# Side-chain changes in a nanobody against a phage tail assembly protein

The target was a phage tail assembly protein from Burkholderiales, or possibly one domain of it. Its binding site was mainly helical, with aromatic and aliphatic side chains lying among charged ones.

Target sequence: MAIKKGNAPKTIPAKLTIKGQGETNALNLTYRNLKSTEFKDFVESLQGKKDPFYPSVAVHIVAEWDTDYSLSIEGMQELEDERPGTLRAIIEGFHKSRQFALEKN

Starting nanobody sequence: QVQLAESGGGLVQPGGSLRLSCSASGGISLILIMGWYRQAPGKQRELVASIMMRGGVSTNYADSVKGRFTISRDNVEKRVYLEMNNLKPEDTAVYYCNALSVGGDYWGQGTQVTVSS

Co-folded model of the target and the binder:
């Protein structure tokens, strides 16, 4: 499919593998495929705010998911409290799902 | 923009220890996550350890290094460290520092770690 102006996907489905606590679990979610400038502007807008940084990023980039934690600051905090490292996996998955892969030279 | 410099690699015997260091310079205020990857000849690059650069502690380790390697950070000097203990021949690889920023990935030039009897 040819690259054309404005034809990037608006959302990206992803499946994250969460390893920890002696378990391997799947987290299925849909990311918002933000423009790079939009994501940069959002992250910069968090400077000086009271809200927790990584939960705020996660809420902003996740459109939907298959777990019953709420898509909110509180839900992200609860998820991370119960399964440390999950917010990092979500954020890393966001970047990996959007990486434009080229052959290595 | 962001430049990463690794140090601390070398040749050690099995069971030995090394401490890798990575310093970030340039536009570092938007770095979200830093980490270490490694690549042995003929193999794909793999994550070794990563750490969130803001807020509370959140680290991730490859299963093969859990309990032996520790990632840490110094936010004042914008450095990350990898303490490698009980090194094994299978840890032999080029180790790359990585920074994930809002604008993209940045990579160091790599430092060789060789574990040989």
């Amino acid at each position: 499919m040819a690259i054309k102006k404005g034809n990037a996907p608006k959302t990206i489905p992803a499946k994250l593998t969460i390893k920890g606590q002696g378990e391997t679990n799947a987290l299925n979610l849909t990311y918002r495929n933000l423009k790079s400038t939009e994501f940069k502007d959002f992250v910069e807008s968090l400077q000086g705010k009271k809200d927790p940084f990584y939960p705020s990023v996660a809420v902003h980039i996740v459109a939907e998911w298959d777990t019953d934690y709420s898509l909110s600051i509180e839900g992200m905090q609860e998820l991370e409290d119960e399964r440390p490292g999950t917010l990092r996996a979500i954020i890393e998955g966001f970047h990996k799902s959007r990486q434009f892969a080229l052959e290595k030279n | 923009q962001v430049q990463l410099a690794e140090s601390g690699g070398g040749l050690v015997q099995p069971g030995g220890s090394l401490r890798l260091s990575c310093s970030a310079s340039g536009g570092i205020s938007l770095i979200l996550i830093m980490g270490w990857y490694r690549q042995a000849p003929g193999k794909q690059r793999e994550l070794v350890a990563s750490i969130m650069m803001r807020g509370g502690v959140s680290t991730n380790y490859a299963d093969s290094v859990k309990g032996r390697f520790t990632i840490s950070r110094d936010n004042v000097e914008k450095r990350v460290y990898l303490e490698m203990n009980n090194l094994k021949p299978e840890d032999t690889a080029v180790y790359y520092c990585n920074a994930l920023s809002v604008g993209g990935d940045y990579w160091g030039q790599g430092t060789q770690v060789t574990v040989s009897s």

All structures and binding outcomes here were computed, and none was measured. Residues are numbered sequentially along each chain, without an antibody numbering scheme. Each mutant was made from, and compared with, the reference: the best design up to that point, initially the starting nanobody.

## R54W + D105E

The binder's Arg54 (CDR2) packed against target Phe53 and Tyr54, with a backbone hydrogen bond to the latter, while Asp105 (CDR3) hydrogen-bonded to target Gln99. With tryptophan and glutamate in their places, predicted affinity was lower. No reliable complex emerged, and neither change could be blamed individually.

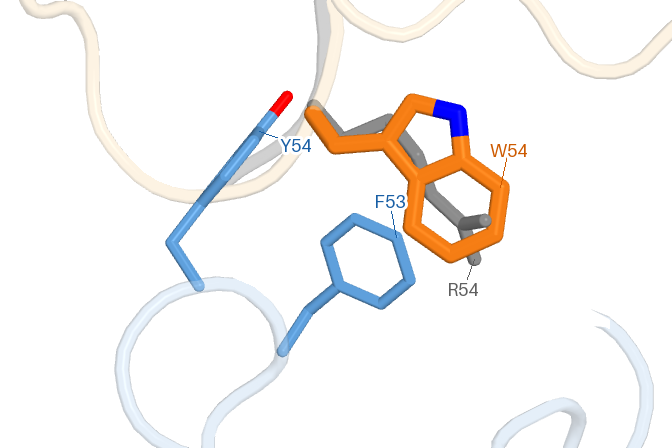
R54W overlaid on the reference pose beside target Phe53 and Tyr54, with the old side chain gray, the new one orange and target residues blue. Here and below, any dashes link polar atoms that lie close in one sampled model; the text counts only contacts that most of the models share.

## L30N + I33N + R54W

In CDR1, Leu30 touched target Glu44, and Ile33 lay against target Arg88, Ile91 and Glu92. Both became asparagine, and tryptophan again replaced Arg54 by the target's aromatic pair. This mutant was a poorer predicted binder. Its placement was uncertain, but losing Ile33's nonpolar surface may have contributed.

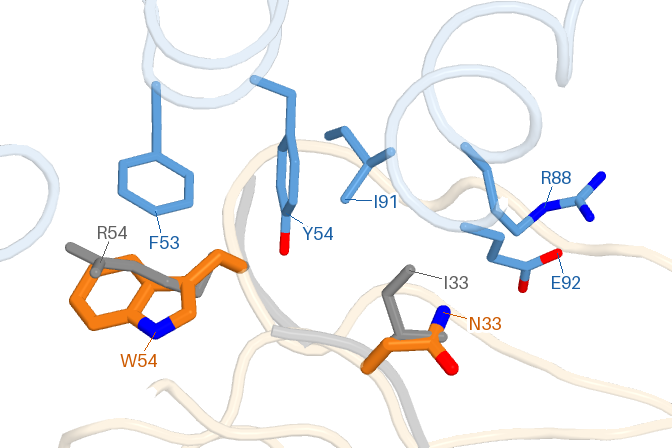
R54W and I33N overlaid on the reference pose, with target Phe53, Tyr54, Arg88, Ile91 and Glu92.

## S58K + V102L

Ser58 (CDR2) grazed target Glu80, Gly85 and Arg88, whereas Val102 (CDR3) rested on target Phe39, Lys40 and Val43. The mutant was predicted to bind far more weakly and lacked a dependable pose. Leucine may have crowded valine's site, or lysine may have been repelled by target Arg88.

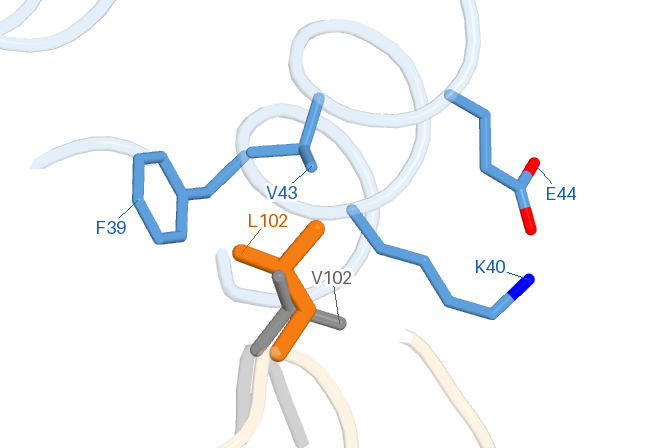
V102L overlaid on the reference pose, with target Phe39, Lys40, Val43 and Glu44.

## L32M

Leu32 (CDR1) packed against target Phe39 and Phe53, and its backbone hydrogen-bonded to target Tyr54. Methionine, which is unbranched and more flexible, was expected to hurt in this background. The model was too uncertain to show why.

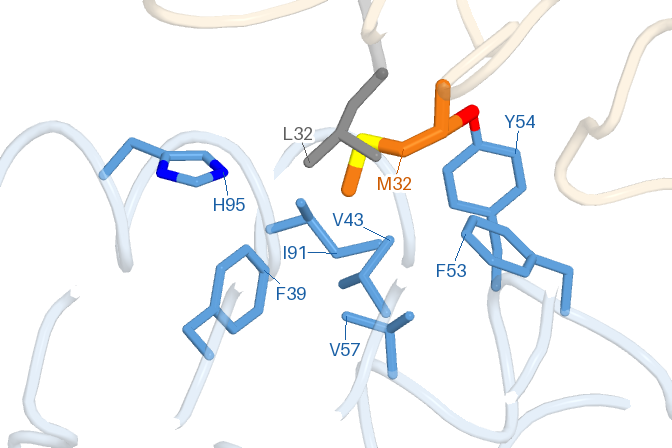
L32M among target residues including Phe39, Phe53 and Tyr54.

## R54T

Threonine replaced Arg54, the binder residue lying along target Phe53 and Tyr54. Predicted affinity was lower, and no convincing pose was found. Arginine's long chain and flat, charged tip can lie against aromatic rings, which a short, branched threonine would probably struggle to match.

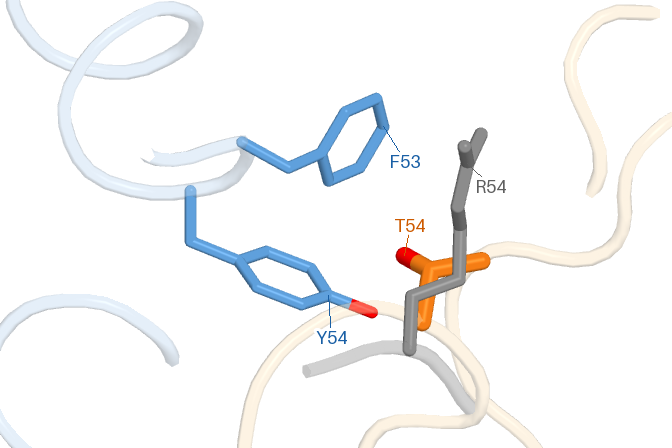
R54T overlaid on the reference pose beside target Phe53 and Tyr54.

## S50Q + S101G

Ser50 (CDR2) hydrogen-bonded to target Glu92, and Ser101 (CDR3) only brushed target His95. Changing them to glutamine and glycine gave a poorer predicted binder with no trustworthy pose. Glutamine may have been too long for the space, or glycine may have loosened CDR3.

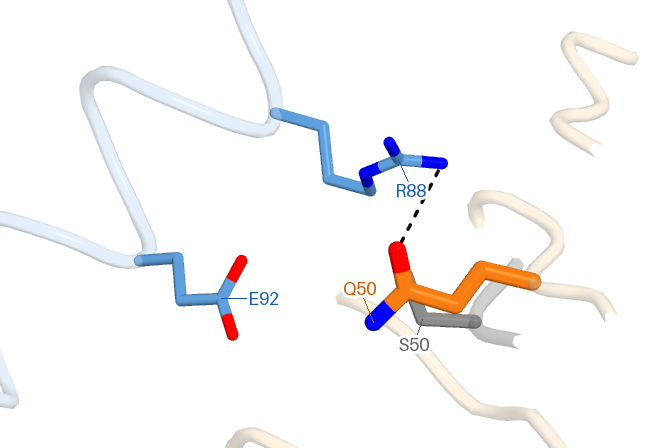
S50Q near target Arg88 and Glu92.

## L32Y

Tyrosine took the place of Leu32 against target Phe39 and Phe53. The mutant was predicted to bind more weakly. Its contacts could not be established, though burying a hydroxyl in this nonpolar patch could have been costly.

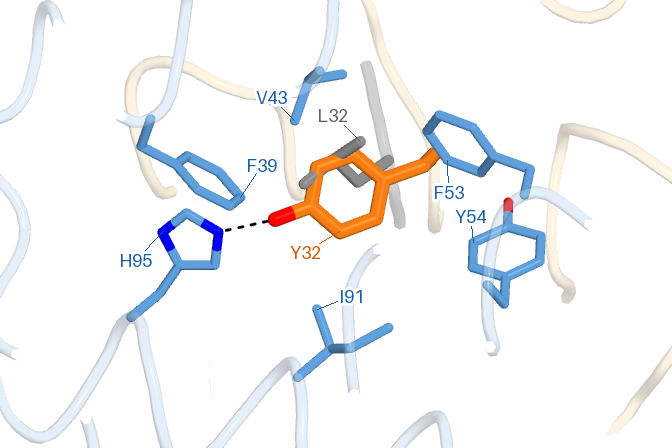
L32Y among target residues including Phe39, Val43, Phe53 and Tyr54.

## D105Q

Asp105, the binder's hydrogen-bond partner for target Gln99, became the longer, neutral glutamine. Predicted affinity was far lower, and the complex was unresolved. Because glutamine can also form hydrogen bonds, the lost negative charge was a plausible cause.

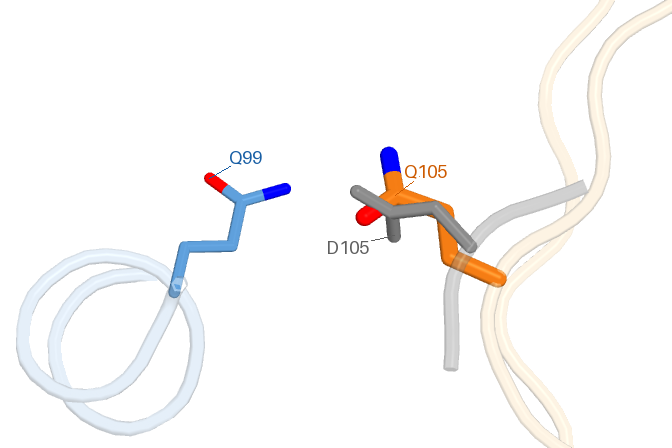
D105Q overlaid on the reference pose beside target Gln99.

## M52F + S101D

Met52 (CDR2) contacted target Tyr54, Leu87 and Arg88, while Ser101 lay at the edge of target His95. With phenylalanine and aspartate, the mutant was predicted to bind more tightly and became the reference. Phe52 kept the Tyr54 and Leu87 contacts, Ser50 now packed on target Arg88, and Asp101 made a backbone hydrogen bond to His95. A rigid ring may have suited the nonpolar patch, but either change could have supplied the gain.

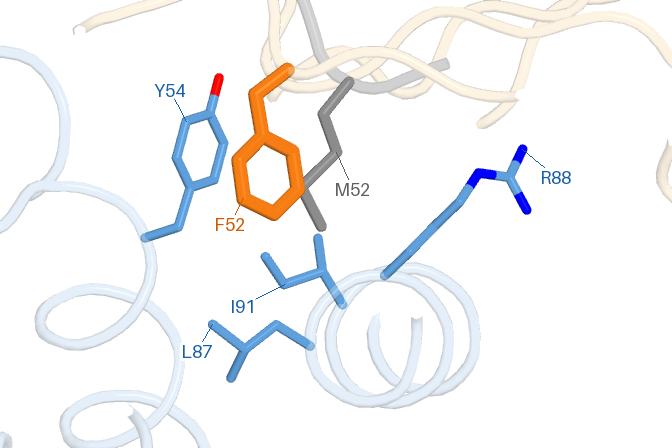
M52F with target Tyr54, Leu87, Arg88 and Ile91.

## S58N

In the new reference, Ser58 had no persistent contact with the target. Asparagine was expected to help and was carried forward. It only grazed target Glu80, while the binder's Leu30 gained contact with target Val43. These small differences did not clearly explain the gain.

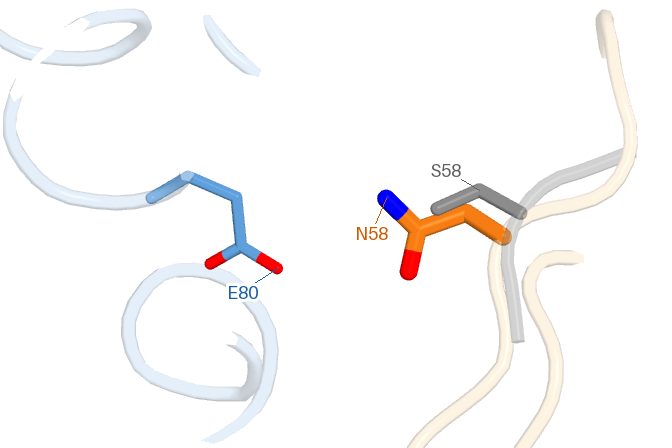
S58N near target Glu80.

## D101E + V102L + D105G

Within CDR3, Asp101 made its backbone bond to target His95, Val102 packed on target Phe39 and Val43, and Asp105 skimmed target His95, Lys96 and Gln99. Changing all three gave a much poorer predicted binder that could not be placed reliably. V102L and removal of the charge at 105 had each featured in a large predicted loss, making both suspects.

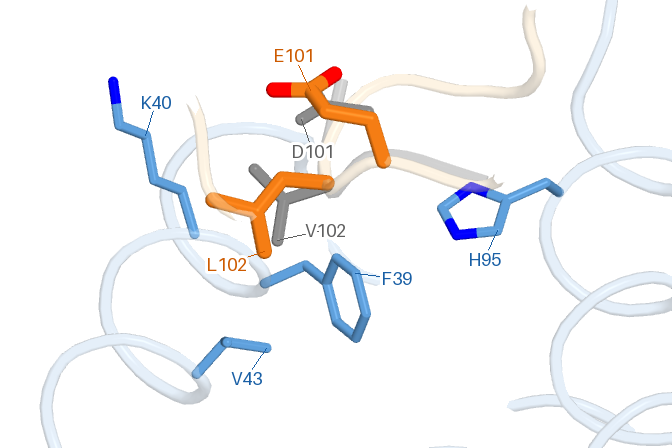
V102L and D101E with target Phe39, Lys40, Val43 and His95.

## L100D + V102L

Leu100 (CDR3) lay against target Glu92, and Val102 against target Phe39 and Val43. With aspartate and leucine, predicted affinity was far lower, and no credible pose remained. Aspartate would probably repel Glu92. Leucine at 102 had now accompanied a large predicted loss each time, although never as a lone change.

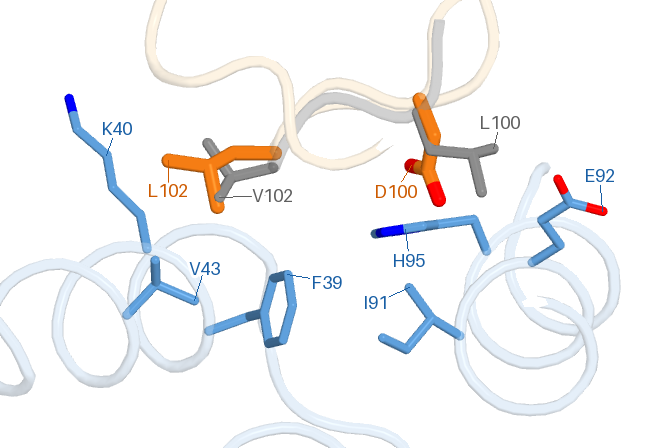
V102L and L100D with target residues including Phe39, Val43, Glu92 and His95.

## L30G + L32M

Leu30 touched target Val43, and Leu32 sat against target Phe39 and Phe53. Glycine and methionine together gave a better predicted binder, which became the reference. Gly30 made no lasting contact, Met32 preserved leucine's packing and backbone bond, and the binder's Ile33 exchanged target Ile91 for Tyr54. Since L32M alone had lowered predicted affinity, its effect appeared to depend on context. Glycine may have let CDR1 resettle, though the intervening changes could also have mattered.

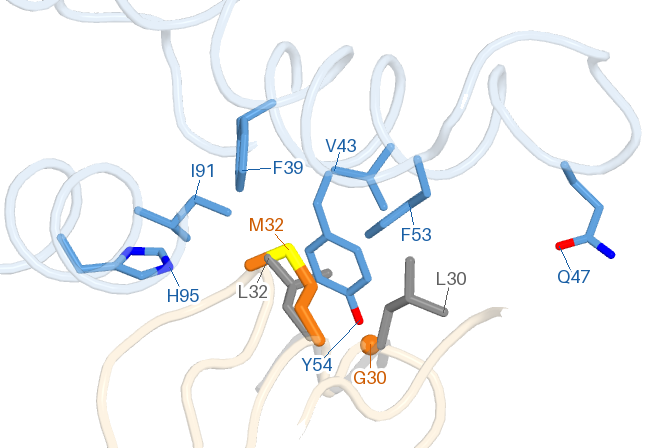
L32M and L30G with target residues including Phe39, Val43, Phe53 and Tyr54.

## F52W + G104V

Phe52 packed on target Tyr54 and Leu87, and Gly104 (CDR3) barely reached target His95. Enlarging them to tryptophan and valine was expected to hurt greatly. Without a dependable pose, crowding at 52 could not be distinguished from strain in a loop deprived of glycine.

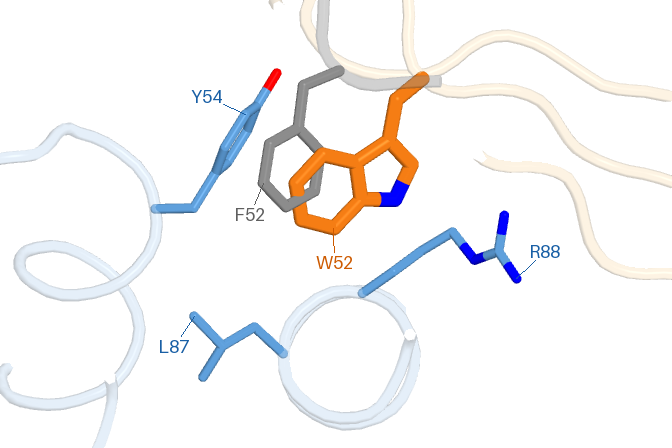
F52W with target Tyr54, Leu87 and Arg88.

## I31L + G56P + D105E

Neither Ile31 (CDR1) nor Gly56 (CDR2) touched the target consistently, while Asp105 sat near the like-charged target Glu92. Predicted affinity was higher with leucine, proline and glutamate, and all three were kept.

Glu105 remained near Glu92 but now packed against it and target Lys96, formed a salt bridge with Lys96 and made a backbone hydrogen bond to target Gln99. The binder's Leu100 also gained contact with target Ile91. Glutamate's extra reach offered a likely explanation, suggesting that R54W may have caused the earlier predicted loss with D105E. However, Leu31 and Pro56, though still without stable contacts, could have helped by shaping their loops.

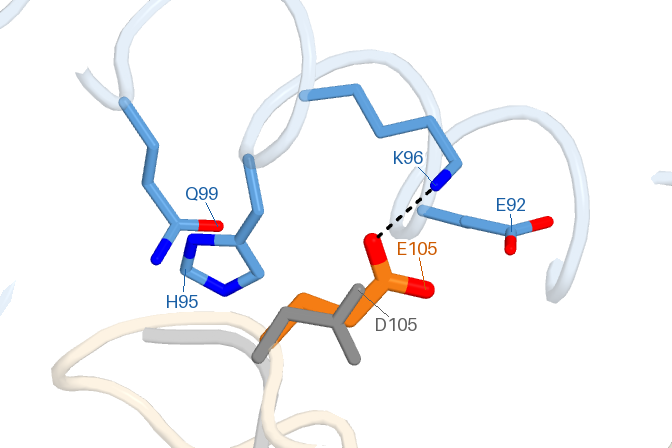
D105E with target Glu92, His95, Lys96 and Gln99.

## S50P + F52L + D101G

Ser50 lay against target Arg88, Phe52 against target Tyr54 and Leu87, and Asp101 bonded through the backbone to target His95. This mutant was predicted to bind much more weakly. Pro50 and Gly101 retained their predecessors' contacts, but Leu52 no longer reached Leu87. In the binder's framework, Asn60 lost target Gly85, and Asp63 lost target Gly20 and Gln21. A smaller side chain at 52, or proline distorting the strand, may have shifted this face of the nanobody.

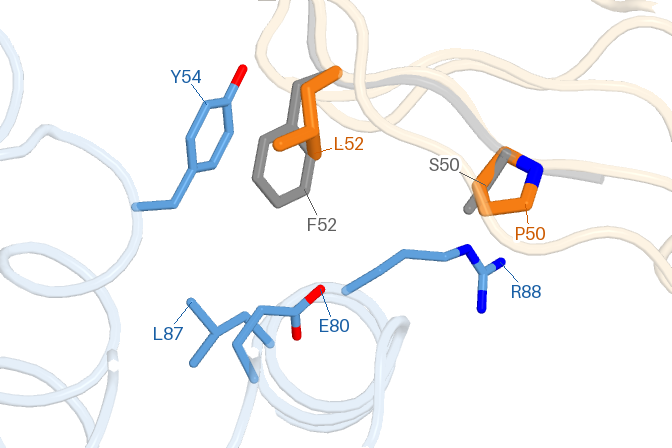
F52L and S50P with target Tyr54, Glu80, Leu87 and Arg88.

## S50T + D101R

Threonine replaced Ser50 beside target Arg88, and arginine replaced Asp101 at target His95. Predicted affinity was lower. Both contacts survived and the binder's Asn58 gained a hydrogen bond to target Glu80, but Met32 lost target Phe39 and Glu105 stopped packing on target Glu92. The added methyl or the reversed charge may have nudged the loops out of place.

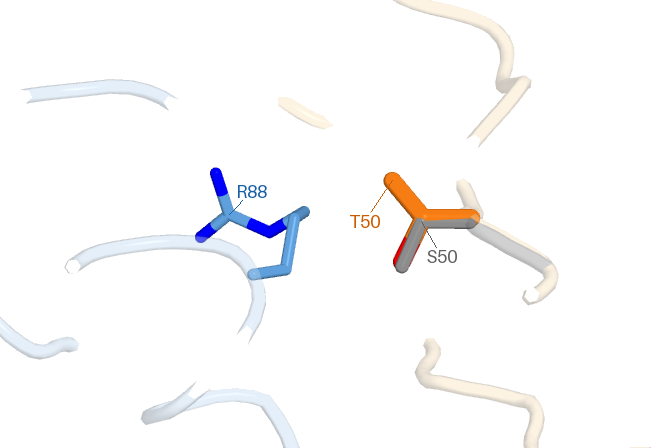
S50T beside target Arg88.

## M32F + D101S

Met32 packed on target Phe39 and Phe53, and Asp101 held the backbone bond to target His95. With phenylalanine and serine, predicted affinity was essentially unchanged, so the reference stood. Phe32 kept methionine's contacts and added target Val43, while Ser101 preserved the bond. Unless the two effects cancelled, position 32 could accommodate a nonpolar ring and position 101 did not need a charge.

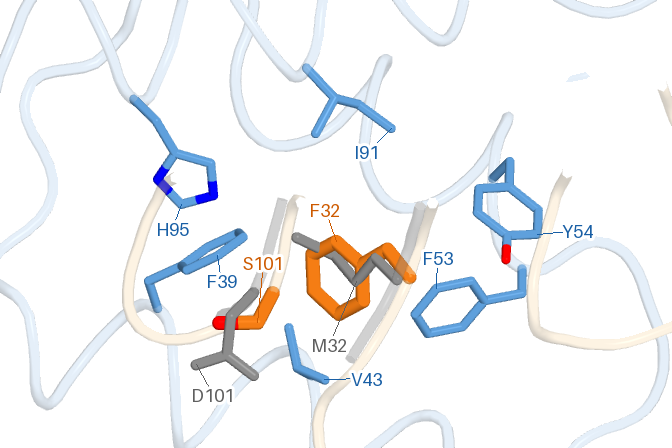
M32F and D101S with target residues including Phe39, Val43, Phe53 and His95.

## What the predictions favored

The best design carried L30G + I31L + L32M + M52F + G56P + S58N + S101D + D105E. It was a far better predicted binder than the starting nanobody, and its interface was modelled with confidence.

Final sequence: QVQLAESGGGLVQPGGSLRLSCSASGGISGLMIMGWYRQAPGKQRELVASIFMRGPVNTNYADSVKGRFTISRDNVEKRVYLEMNNLKPEDTAVYYCNALDVGGEYWGQGTQVTVSS

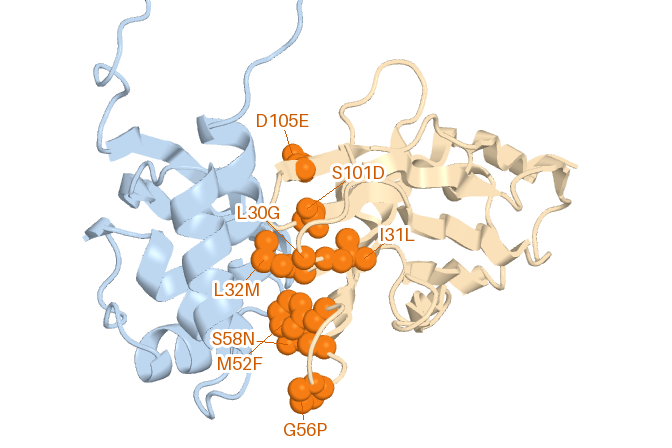
The final complex, with the target pale blue, the binder pale orange and side chains that differ from the start as orange spheres.

The predictions favored nonpolar cover for the target's exposed hydrophobic residues: methionine or phenylalanine at binder position 32 against Phe39 and Phe53, phenylalanine at 52 against Tyr54 and Leu87, leucine at 100 against Ile91, and valine at 102 against Phe39 and Val43. Target Tyr54 was central, also contacting binder Ile33 and forming backbone hydrogen bonds with binder residues 32, 53 and 54.

Around this core, they favored arginine at 54 along the target's aromatic pair, a small serine at 50 beside target Arg88, asparagine at 58, and glutamate at 105 within reach of target Lys96. Position 101 bonded to target His95 through the backbone and accepted aspartate or serine. In the framework, Tyr37 hydrogen-bonded to target Arg88 and Glu92, and Asp63 to the target backbone at Gln21 and Gly22, although neither was varied.

The clearest changes to avoid, each expected to hurt when tried alone in the starting design, were threonine at 54, tyrosine at 32 and neutral glutamine at 105. With less certainty, because they came only in combinations, the predictions also disfavored leucine at 102, tryptophan at 52 or 54, polar residues at 33 or 100, and replacement of Ser50.